# Nanobody Mutations Against a Single-Stranded DNA-Binding Protein

The target is a single-stranded DNA-binding protein from Azonexaceae.

Target sequence, numbered sequentially from 1: MLKVSVETEVIDLKTGISAKTGKPYNIREQEAWMYGYGRDGQPQKHPQKIKLTLDDEQEKGYPVGQYILDPASIYVDRFGQVAIRARLRVPAAAVPAQPKAA

Starting nanobody, numbered the same way rather than by an antibody scheme: EVQLQASGGGFVQPGGSLRLSCAASGYTVSGKDMGWFRQAPGKEREFVSAILNIGEDETYYADSVKGRFTISRDNSKNTVYLQMNSLRAEDTATYYCAPYRYYPDDDDDYYYYYWGQGTQVTVSS

This is the structural model for those sequences.
């Protein structure tokens, strides 16, 4: 499980027109902190900042709290490649904010 | 369980008008970004129009339909509309409505769209 901490409820709004496609966008981003692993497979000492693009069905961002990265964050794109758009899940029981010892 | 039912298509002569409706169930359109798309045979699905929840709704149109098409919504009926005027042969396509979910940093525009059945619009003399 990848643990993610949400420390603020601030939502950054990004609106505009894509220069690449000419399509409008209206996205909401929220900062979070993910406890990841290095290239050697060892837990990183400190969490790293990530940006969450909120789903339109999320009228509000994630409340401050402790989460895990939802497996639904990982999908197969139209080119057959693994792609990621980070989503958080509130587990059935509280997940510790600190990485667990292996 | 999200269902988006587009209707109101048909056969029309060039210069005619049609009004498309998109009734949603399992999804509340109020306060959401919604869009219309179309696909002609042998072509990729393309953006037609969007209504975005920015301020008091902002509307956007593909250049090919700007000035002829109008997107709107009626939140009391949970429905989005596309009024199509001055129709041309090149507007012939199946039209789809969907939550508008364009993420400019993603390479896969269609992964996050809920596509229902479309409604056929045929413009022919």
């Amino acid at each position: 499980m990848l643990k993610v901490s949400v420390e603020t409820e601030v939502i950054d709004l990004k609106t505009g027109i894509s220069a690449k496609t000419g399509k409008p966008y209206n996205i909401r981003e929220q900062e979070a902190w993910m406890y990841g692993y290095g290239r050697d497979g060892q837990p990183q000492k400190h969490p790293q900042k990530i940006k969450l693009t909120l789903d339109d069905e999320q009228e509000k961002g994630y409340p401050v709290g402790q989460y895990i990265l939802d497996p639904a964050s990982i999908y197969v794109d139209r080119f057959g490649q693994v792609a990621i758009r980070a989503r958080l899940r509130v587990p059935a029981a509280a997940v510790p904010a600190q990485p667990k010892a292996a | 369980e999200v269902q988006l039912q587009a209707s109101g298509g048909g056969f029309v002569q060039p210069g005619g008008s049609l009004r498309l409706s998109c009734a949603a169930s399992g999804y509340t359109v109020s306060g959401k970004d919604m869009g219309w798309f179309r696909q002609a045979p042998g072509k990729e699905r393309e953006f037609v129009s969007a209504i975005l929840n920015i301020g008091e709704d902002e509307t956007y149109y593909a250049d090919s339909v700007k000035g002829r098409f109008t997107i709107s919504r009626d939140n009391s009926k949970n429905t989005v509309y596309l009024q199509m005027n001055s129709l041309r042969a090149e507007d012939t396509a199946t039209y789809y409505c969907a939550p508008y979910r364009y993420y400019p940093d993603d390479d896969d525009d269609y992964y996050y769209y809920y596509w229902g059945q479309g409604t056929q619009v045929t413009v022919s003399s």

Nothing described here was made or tested in a laboratory; the structures and the binding effects alike are computed predictions.

## P104R

In this binder, P104R is predicted to reduce binding. Position 104 lies in CDR3, where the proline rests against the target's Y25. The arginine finds no lasting partner on the target, and two neighboring CDR3 residues each lose a contact: Y102 with T21 and Y103 with I27. A likely reason is that a long, charged side chain is a poor substitute for a compact, nonpolar one beside an aromatic ring. The starting design remains the best so far.

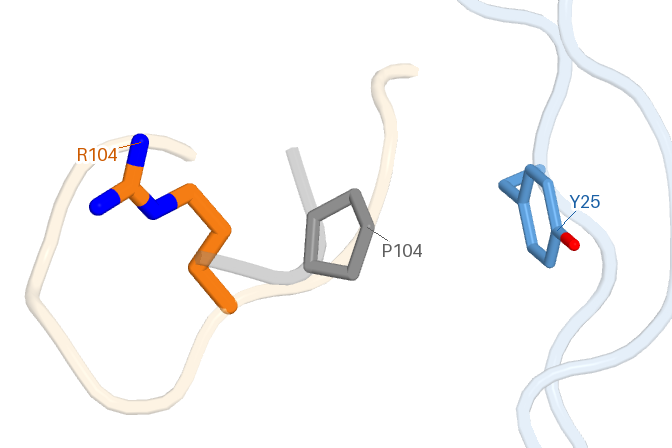
Close-up of P104R, with the old side chain in gray, the new one in orange and the target's Y25 in blue. Throughout, dashed lines are the polar contacts of just the one model drawn; a bond that most other predictions lack is treated as absent in the text.

## Y112L

The Y112L variant, set against the best design so far, is predicted to be a roughly equivalent binder of the target. Y112, also in CDR3, hydrogen-bonds to the target's R85 and lies against it. Leucine cannot hydrogen-bond through its side chain and makes no lasting contact, while the binder's R101 loses its packing against D56. The even result suggests that the Y112 contact contributes little in this background. The mutation is not carried forward.

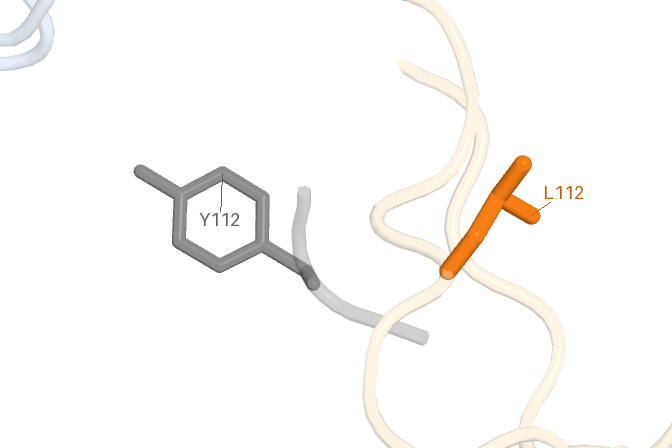
Close-up of Y112L, with the old binder laid onto the new pose; no target residue is close enough to be drawn.

## Y111W

The Y111W change is predicted to be about neutral for binding. Y111 sits in CDR3 against the target's Y75, and tryptophan keeps that contact. Elsewhere, P104 gains a contact with I27 and R101 loses one with D56. Exchanging one large aromatic side chain for another probably preserves most of what this position offers. The best design so far keeps its tyrosine.

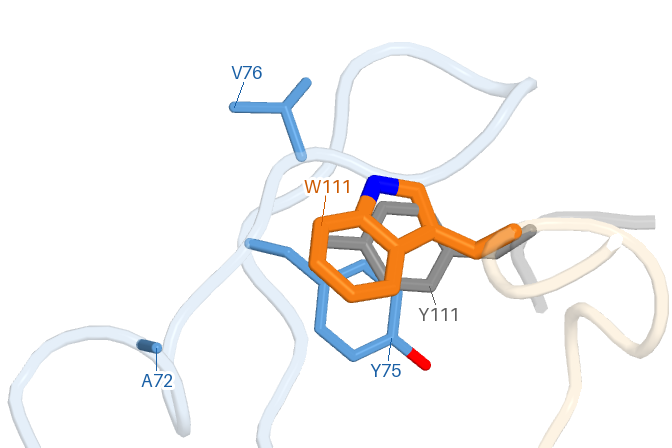
Close-up of Y111W beside the target's A72, Y75 and V76.

## D33S

The predicted binding outcome for D33S, with the best design so far as the point of comparison, is a loss. D33 lies in CDR1, where it contacts the target's N26 and hydrogen-bonds to it. Serine is shorter and uncharged; it leaves N26 and only grazes D56. Nearby in CDR2, L52 gains contact with Y25, and the backbone of N53 forms a hydrogen bond to N26, but these gains do not appear to compensate. The shorter side chain probably cannot replace aspartate's polar contact with N26. The mutation is dropped.

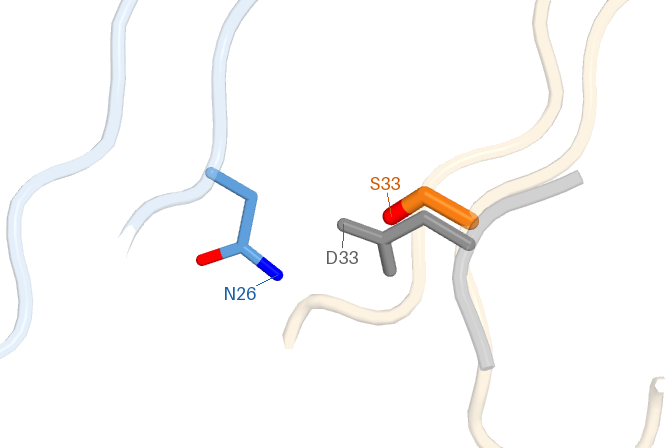
Close-up of D33S beside the target's N26.

## I54Q

According to the prediction, I54Q makes the binder no better or worse, within a small margin, at holding the target. I54 is a CDR2 residue lying against the target's T15 and N26. Glutamine touches the same two residues, while the N53 backbone gains a hydrogen bond to N26 and P104 gains a contact with I27. Glutamine is long enough to cover the same surface, and its polarity should be tolerable beside two polar residues. The best design so far is unchanged.

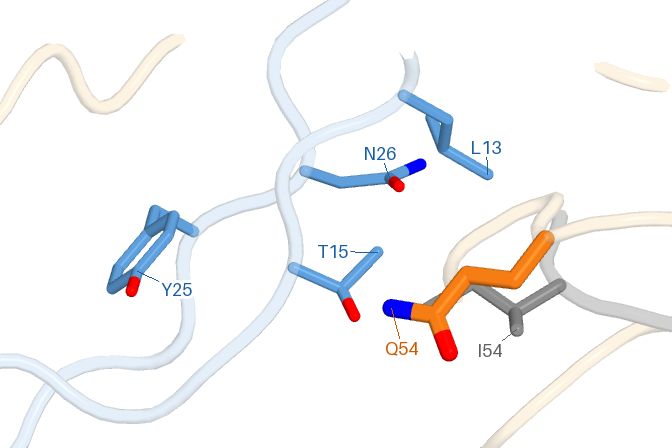
Close-up of I54Q beside the target's L13, T15, Y25 and N26.

## Y27Q

In this binder, Y27Q is predicted to leave binding about the same. Y27, in CDR1, hydrogen-bonds to the target's D56. Glutamine is polar too, but it makes no lasting contact. The loss appears affordable, perhaps because the binder's positively charged K32 and R101 also meet D56. The mutation is not kept.

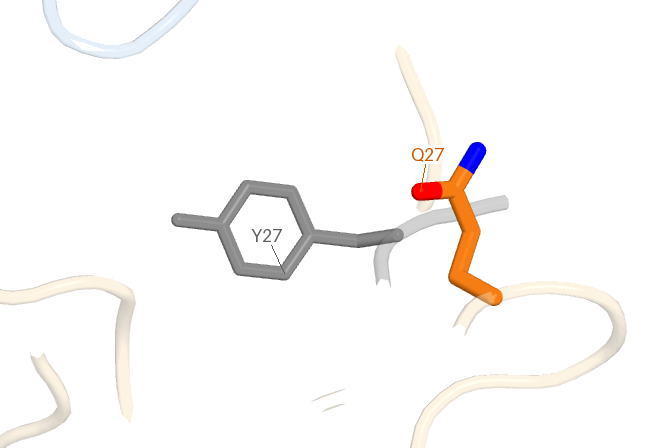
Close-up of Y27Q, with the old binder laid onto the new pose; no target residue is close enough to be drawn.

## N53F

The N53F variant, set against the best design so far, is predicted to be a far weaker binder of the target. N53 is a CDR2 residue at the edge of the interface, only just reaching the target's N26. With phenylalanine there, the model no longer places the binder reliably, so no new contacts can be read. The bulky, nonpolar ring may fit poorly in a spot where a smaller polar side chain sits near a polar residue. The asparagine stays.

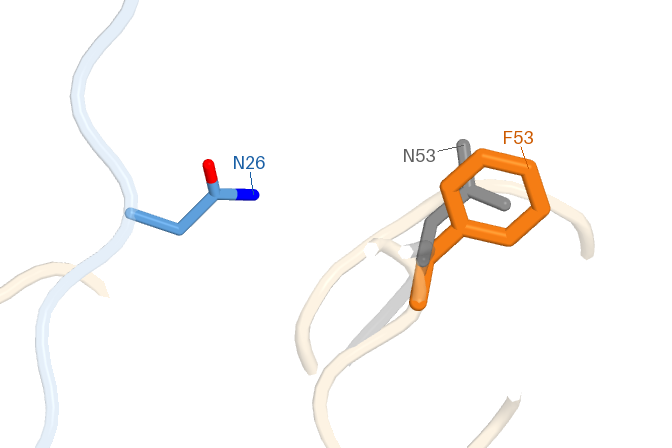
Close-up of N53F beside the target's N26.

## D107E

The D107E change is predicted to be about neutral for binding. D107, in CDR3, lies at the margin of the target's R78 and F79. Glutamate keeps the negative charge on a longer side chain but comes only marginally near F79, and R101 loses its packing against D56. With so little contact before or after, a small effect is unsurprising. The best design so far retains aspartate.

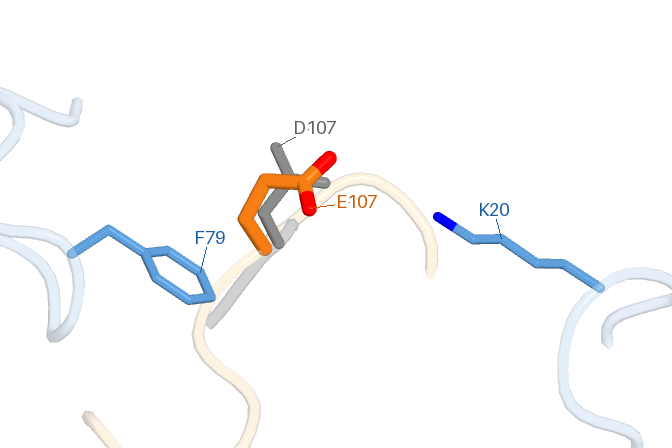
Close-up of D107E beside the target's K20 and F79.

## D108Y

The predicted binding outcome for D108Y, with the best design so far as the point of comparison, is close to a wash. The side chain of D108, in CDR3, hydrogen-bonds to the backbone of the target's R78 and also lies against that residue. Tyrosine makes no lasting contact, and Y112 loses its packing against R85. The lost contacts alone would suggest a weaker binder, so they do not explain the even result. The mutation is set aside.

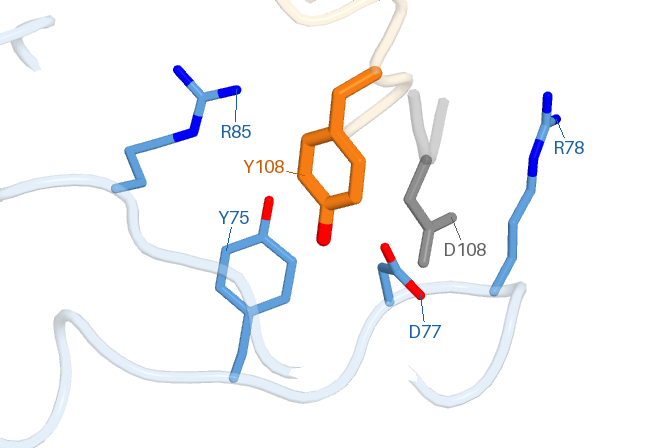
Close-up of D108Y beside the target's Y75, D77, R78 and R85.

## L52Y/I54S/Y103E

According to the prediction, L52Y/I54S/Y103E makes the binder far worse at holding the target. Before the change, L52 in CDR2 covers the target's P24, I54 beside it touches T15 and N26, and Y103 in CDR3 lies against I27, T53 and R85. Afterward the model gives no dependable placement for any of the three. Together the mutations remove nonpolar or aromatic surface at three contact points, which may be too much to lose at once; the separate effects cannot be told apart. None is carried forward.

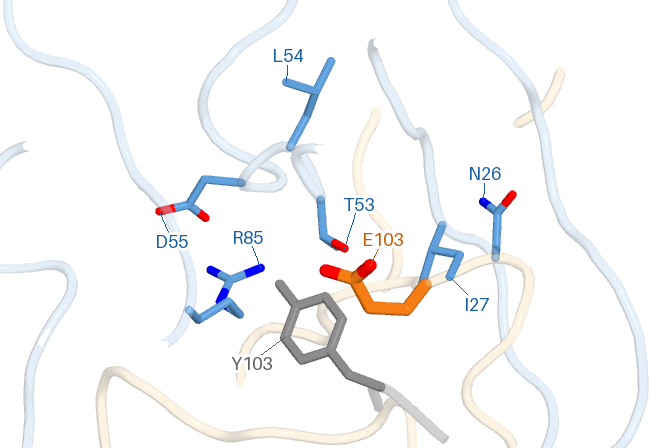
Close-up of Y103E, with the variant laid onto the earlier design's pose, beside the target's N26, I27, T53, L54, D55 and R85.

## Y103H/D106Y/D109P

In this binder, Y103H/D106Y/D109P is predicted to boost binding. All three positions are in CDR3. H103 still touches the target's I27 and T53 and adds a hydrogen bond to T53, though the contact with R85 is lost. Position 106, previously marginal to Y75 and R85, now places a tyrosine against R85, and Y111 reaches R85 as well. P109 gives up the salt bridge that D109 made with K23. More aromatic contact with R85 may outweigh that loss, but no single mutation can be credited. All three enter the new best design.

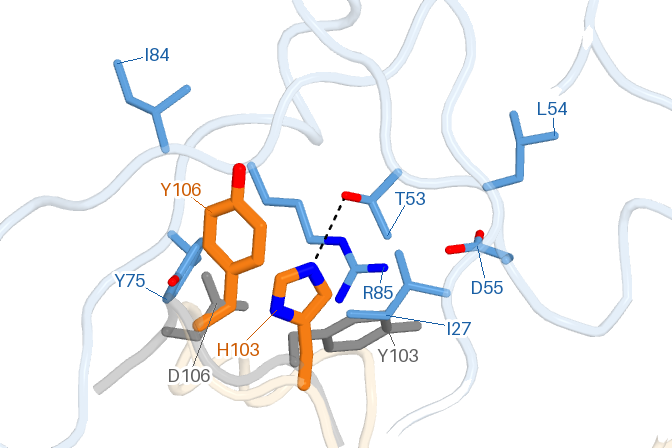
Close-up of Y103H and D106Y beside the target's I27, T53, L54, D55, Y75, I84 and R85.

## Y111D

The Y111D variant, set against the best design so far, is predicted to be a stronger binder of the target. In this background Y111 both hydrogen-bonds to the target's R85 and lies against it. Aspartate replaces those contacts with a salt bridge to the same arginine. Opposite charges are a plausible reason for the gain, and here a single mutation accounts for it. Y111D is carried forward.

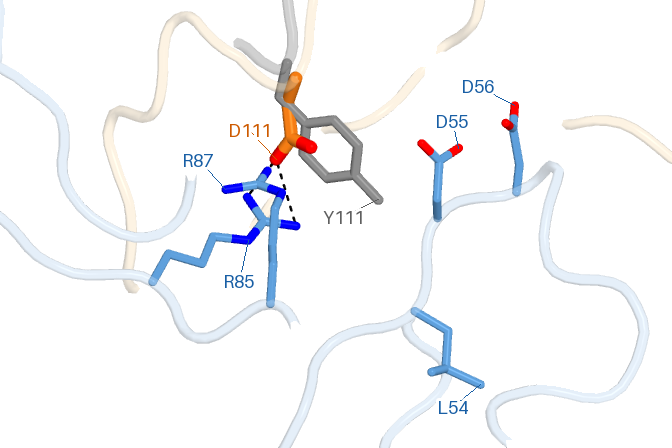
Close-up of Y111D beside the target's L54, D55, D56, R85 and R87.

## Y27E

The Y27E change is predicted to be about neutral for binding. Y27 again supplies a CDR1 hydrogen bond to the target's D56, and E27 makes no lasting contact. Elsewhere, R101 gains packing against D56 and a salt bridge with E57, while D107 touches R78. A negative charge is not an obvious match for this acidic patch, but the gains by R101 may offset the loss. Tyrosine remains in the best design so far.

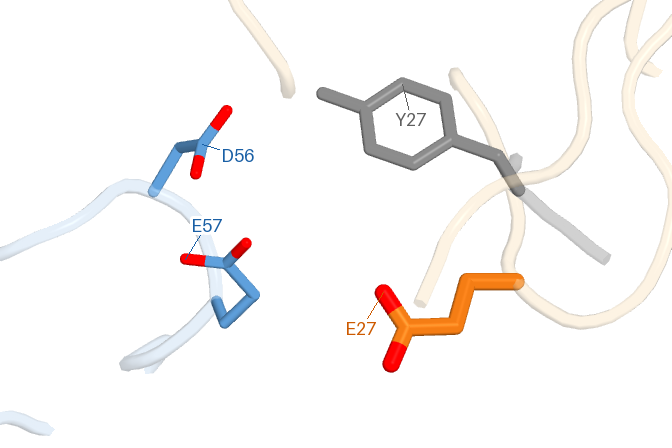
Close-up of Y27E beside the target's D56 and E57.

## Y113D

The predicted binding outcome for Y113D, with the best design so far as the point of comparison, is a gain. Position 113, late in CDR3, has no lasting target contact with either residue. The differences appear elsewhere: R101 packs against D56, the D107 backbone hydrogen-bonds to Y75, and the D107 side chain hydrogen-bonds to the backbone of R78. The mutation may act indirectly through the loop, but the contacts do not show how. Y113D joins the best design.

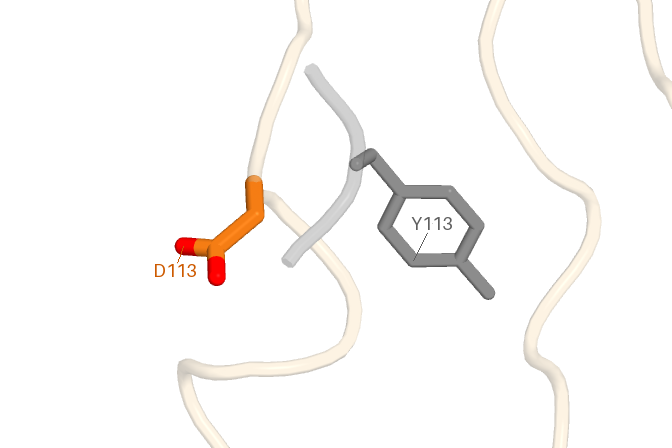
Close-up of Y113D; no target residue is close enough to be drawn.

## Y110D

According to the prediction, Y110D makes the binder worse at holding the target. Y110, in CDR3, lies against the target's D55 and hydrogen-bonds to D56 and E57. Aspartate keeps none of this. D107 also loses its hydrogen bond to the R78 backbone, and D108 loses its packing and salt bridge with R85. Placing a negative charge beside three acidic target residues is probably unfavorable. The tyrosine stays.

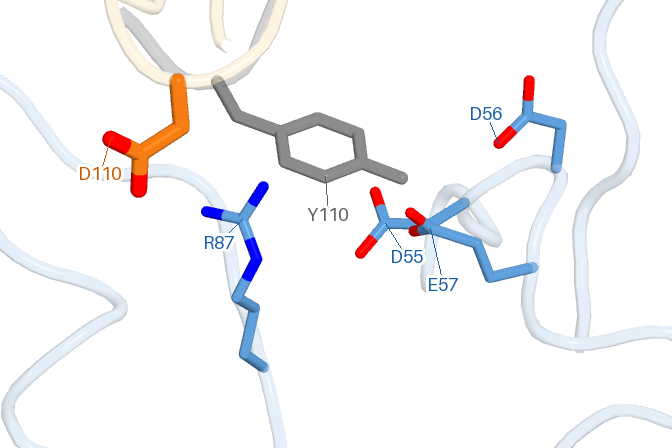
Close-up of Y110D beside the target's D55, D56, E57 and R87.

## R101D/P104T/Y114F

In this binder, R101D/P104T/Y114F is predicted to reduce binding sharply. The three CDR3 residues start with distinct roles: R101 forms a salt bridge with the target's D56, P104 covers Y25, and Y114 contacts E57 and hydrogen-bonds to it. The model cannot place the replacements dependably. R101D reverses the charge facing an acidic residue, a likely source of trouble, but the three effects are not separated. The best design so far is unchanged.

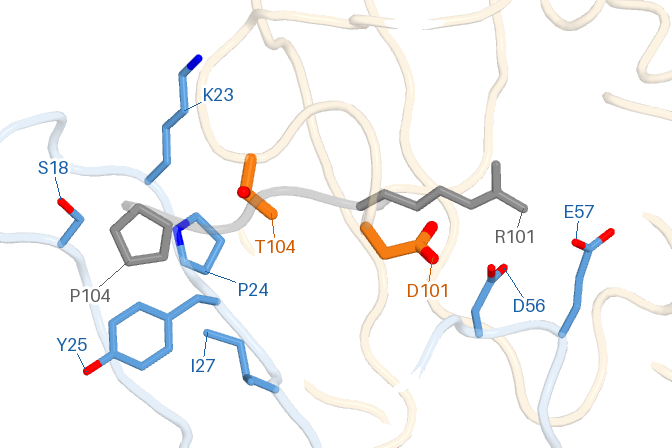
Close-up of R101D and P104T, with the variant laid onto the earlier design's pose, beside the target's S18, K23, P24, Y25, I27, D56 and E57.

## P104R in the current background

The P104R variant, set against the best design so far, is predicted to be a far weaker binder of the target. P104 again rests against the target's Y25, and arginine again finds no lasting contact. R101 also loses its packing against D56, and D107 loses its hydrogen bonds to Y75 and the R78 backbone. As before, arginine's length and charge seem ill-suited to this nonpolar contact. Proline is retained.

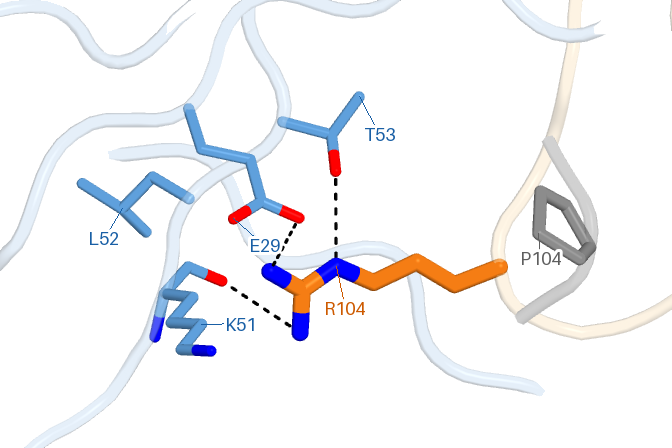
Close-up of P104R, with the old binder laid onto the new pose, beside the target's E29, K51, L52 and T53.

## Y100M

The Y100M change is predicted to be about neutral for binding. Y100, at the start of CDR3, lies against the target's P24, and its side chain hydrogen-bonds to the P24 backbone. Methionine loses the hydrogen bond but keeps the packing, while framework residue F47 gains a contact with K23. Preserved nonpolar contact probably accounts for much of the even result. The mutation is not carried forward.

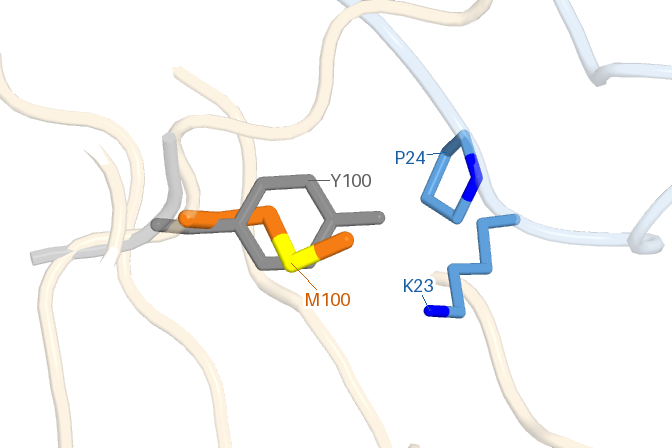
Close-up of Y100M beside the target's K23 and P24.

## Y106W

The predicted binding outcome for Y106W, with the best design so far as the point of comparison, is a large loss. Y106, in CDR3, lies against the target's R85. Tryptophan keeps that contact and adds T53, and the D108 backbone gains a hydrogen bond to R85. Against this, R101 loses its packing on D56, and D107 loses its hydrogen bonds to Y75 and the R78 backbone. The larger ring may disturb the surrounding loop, though the contacts do not fully explain so large a drop. Tyrosine stays.

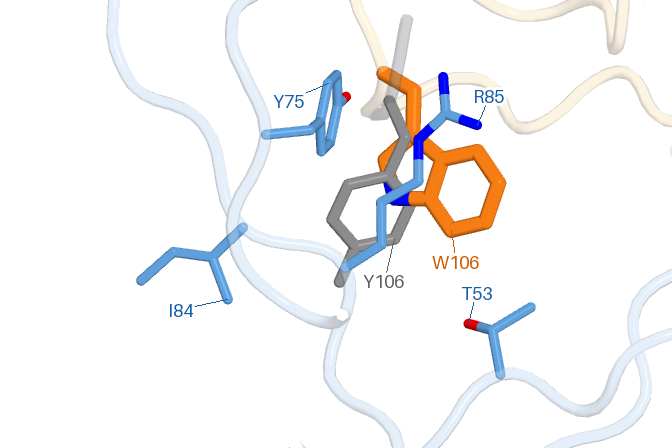
Close-up of Y106W beside the target's T53, Y75, I84 and R85.

## Final design

The overall best design carries Y103H/D106Y/D109P, Y111D and Y113D, and is predicted to bind far better than the starting nanobody.

Final nanobody sequence: EVQLQASGGGFVQPGGSLRLSCAASGYTVSGKDMGWFRQAPGKEREFVSAILNIGEDETYYADSVKGRFTISRDNSKNTVYLQMNSLRAEDTATYYCAPYRYHPDYDDPYDYDYWGQGTQVTVSS

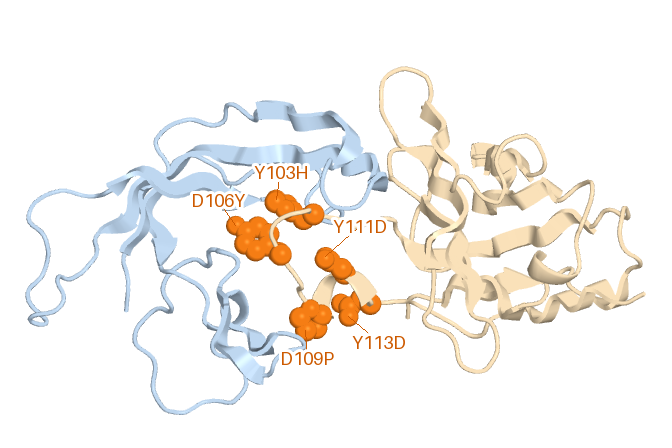
The whole final complex, with the target in pale blue, the binder in pale orange and the side chains that differ from the start shown as orange spheres.

## What this target wants from a binder

The predictions favor matching CDR3 charge to the target's two charged regions. Near the basic residues R78, R85 and R87, acidic side chains fit well: D111 is the clearest case, while D107 and D108 make similar contacts in the final model. Their own substitutions were neutral in the starting background and were not retried later. Y106 adds aromatic contact with R85, and tryptophan is disfavored there. D113 helps without touching the target, so its benefit remains unexplained.

Around the acidic residues D55, D56 and E57, the predictions favor tyrosine at 110 over aspartate. R101 offers a suitable positive charge, although its reversal was tried only alongside other mutations. Position 27 is more forgiving.

The surface around P24 and Y25 calls for nonpolar or aromatic cover. Proline at 104 is favored over arginine in both backgrounds tried, while position 100 accepts methionine as well as tyrosine. Near N26, the predictions favor keeping D33 and avoiding phenylalanine at 53; position 54 tolerates glutamine. Replacing L52, I54 and Y103 together as L52Y/I54S/Y103E is best avoided, though which change does the damage is unknown.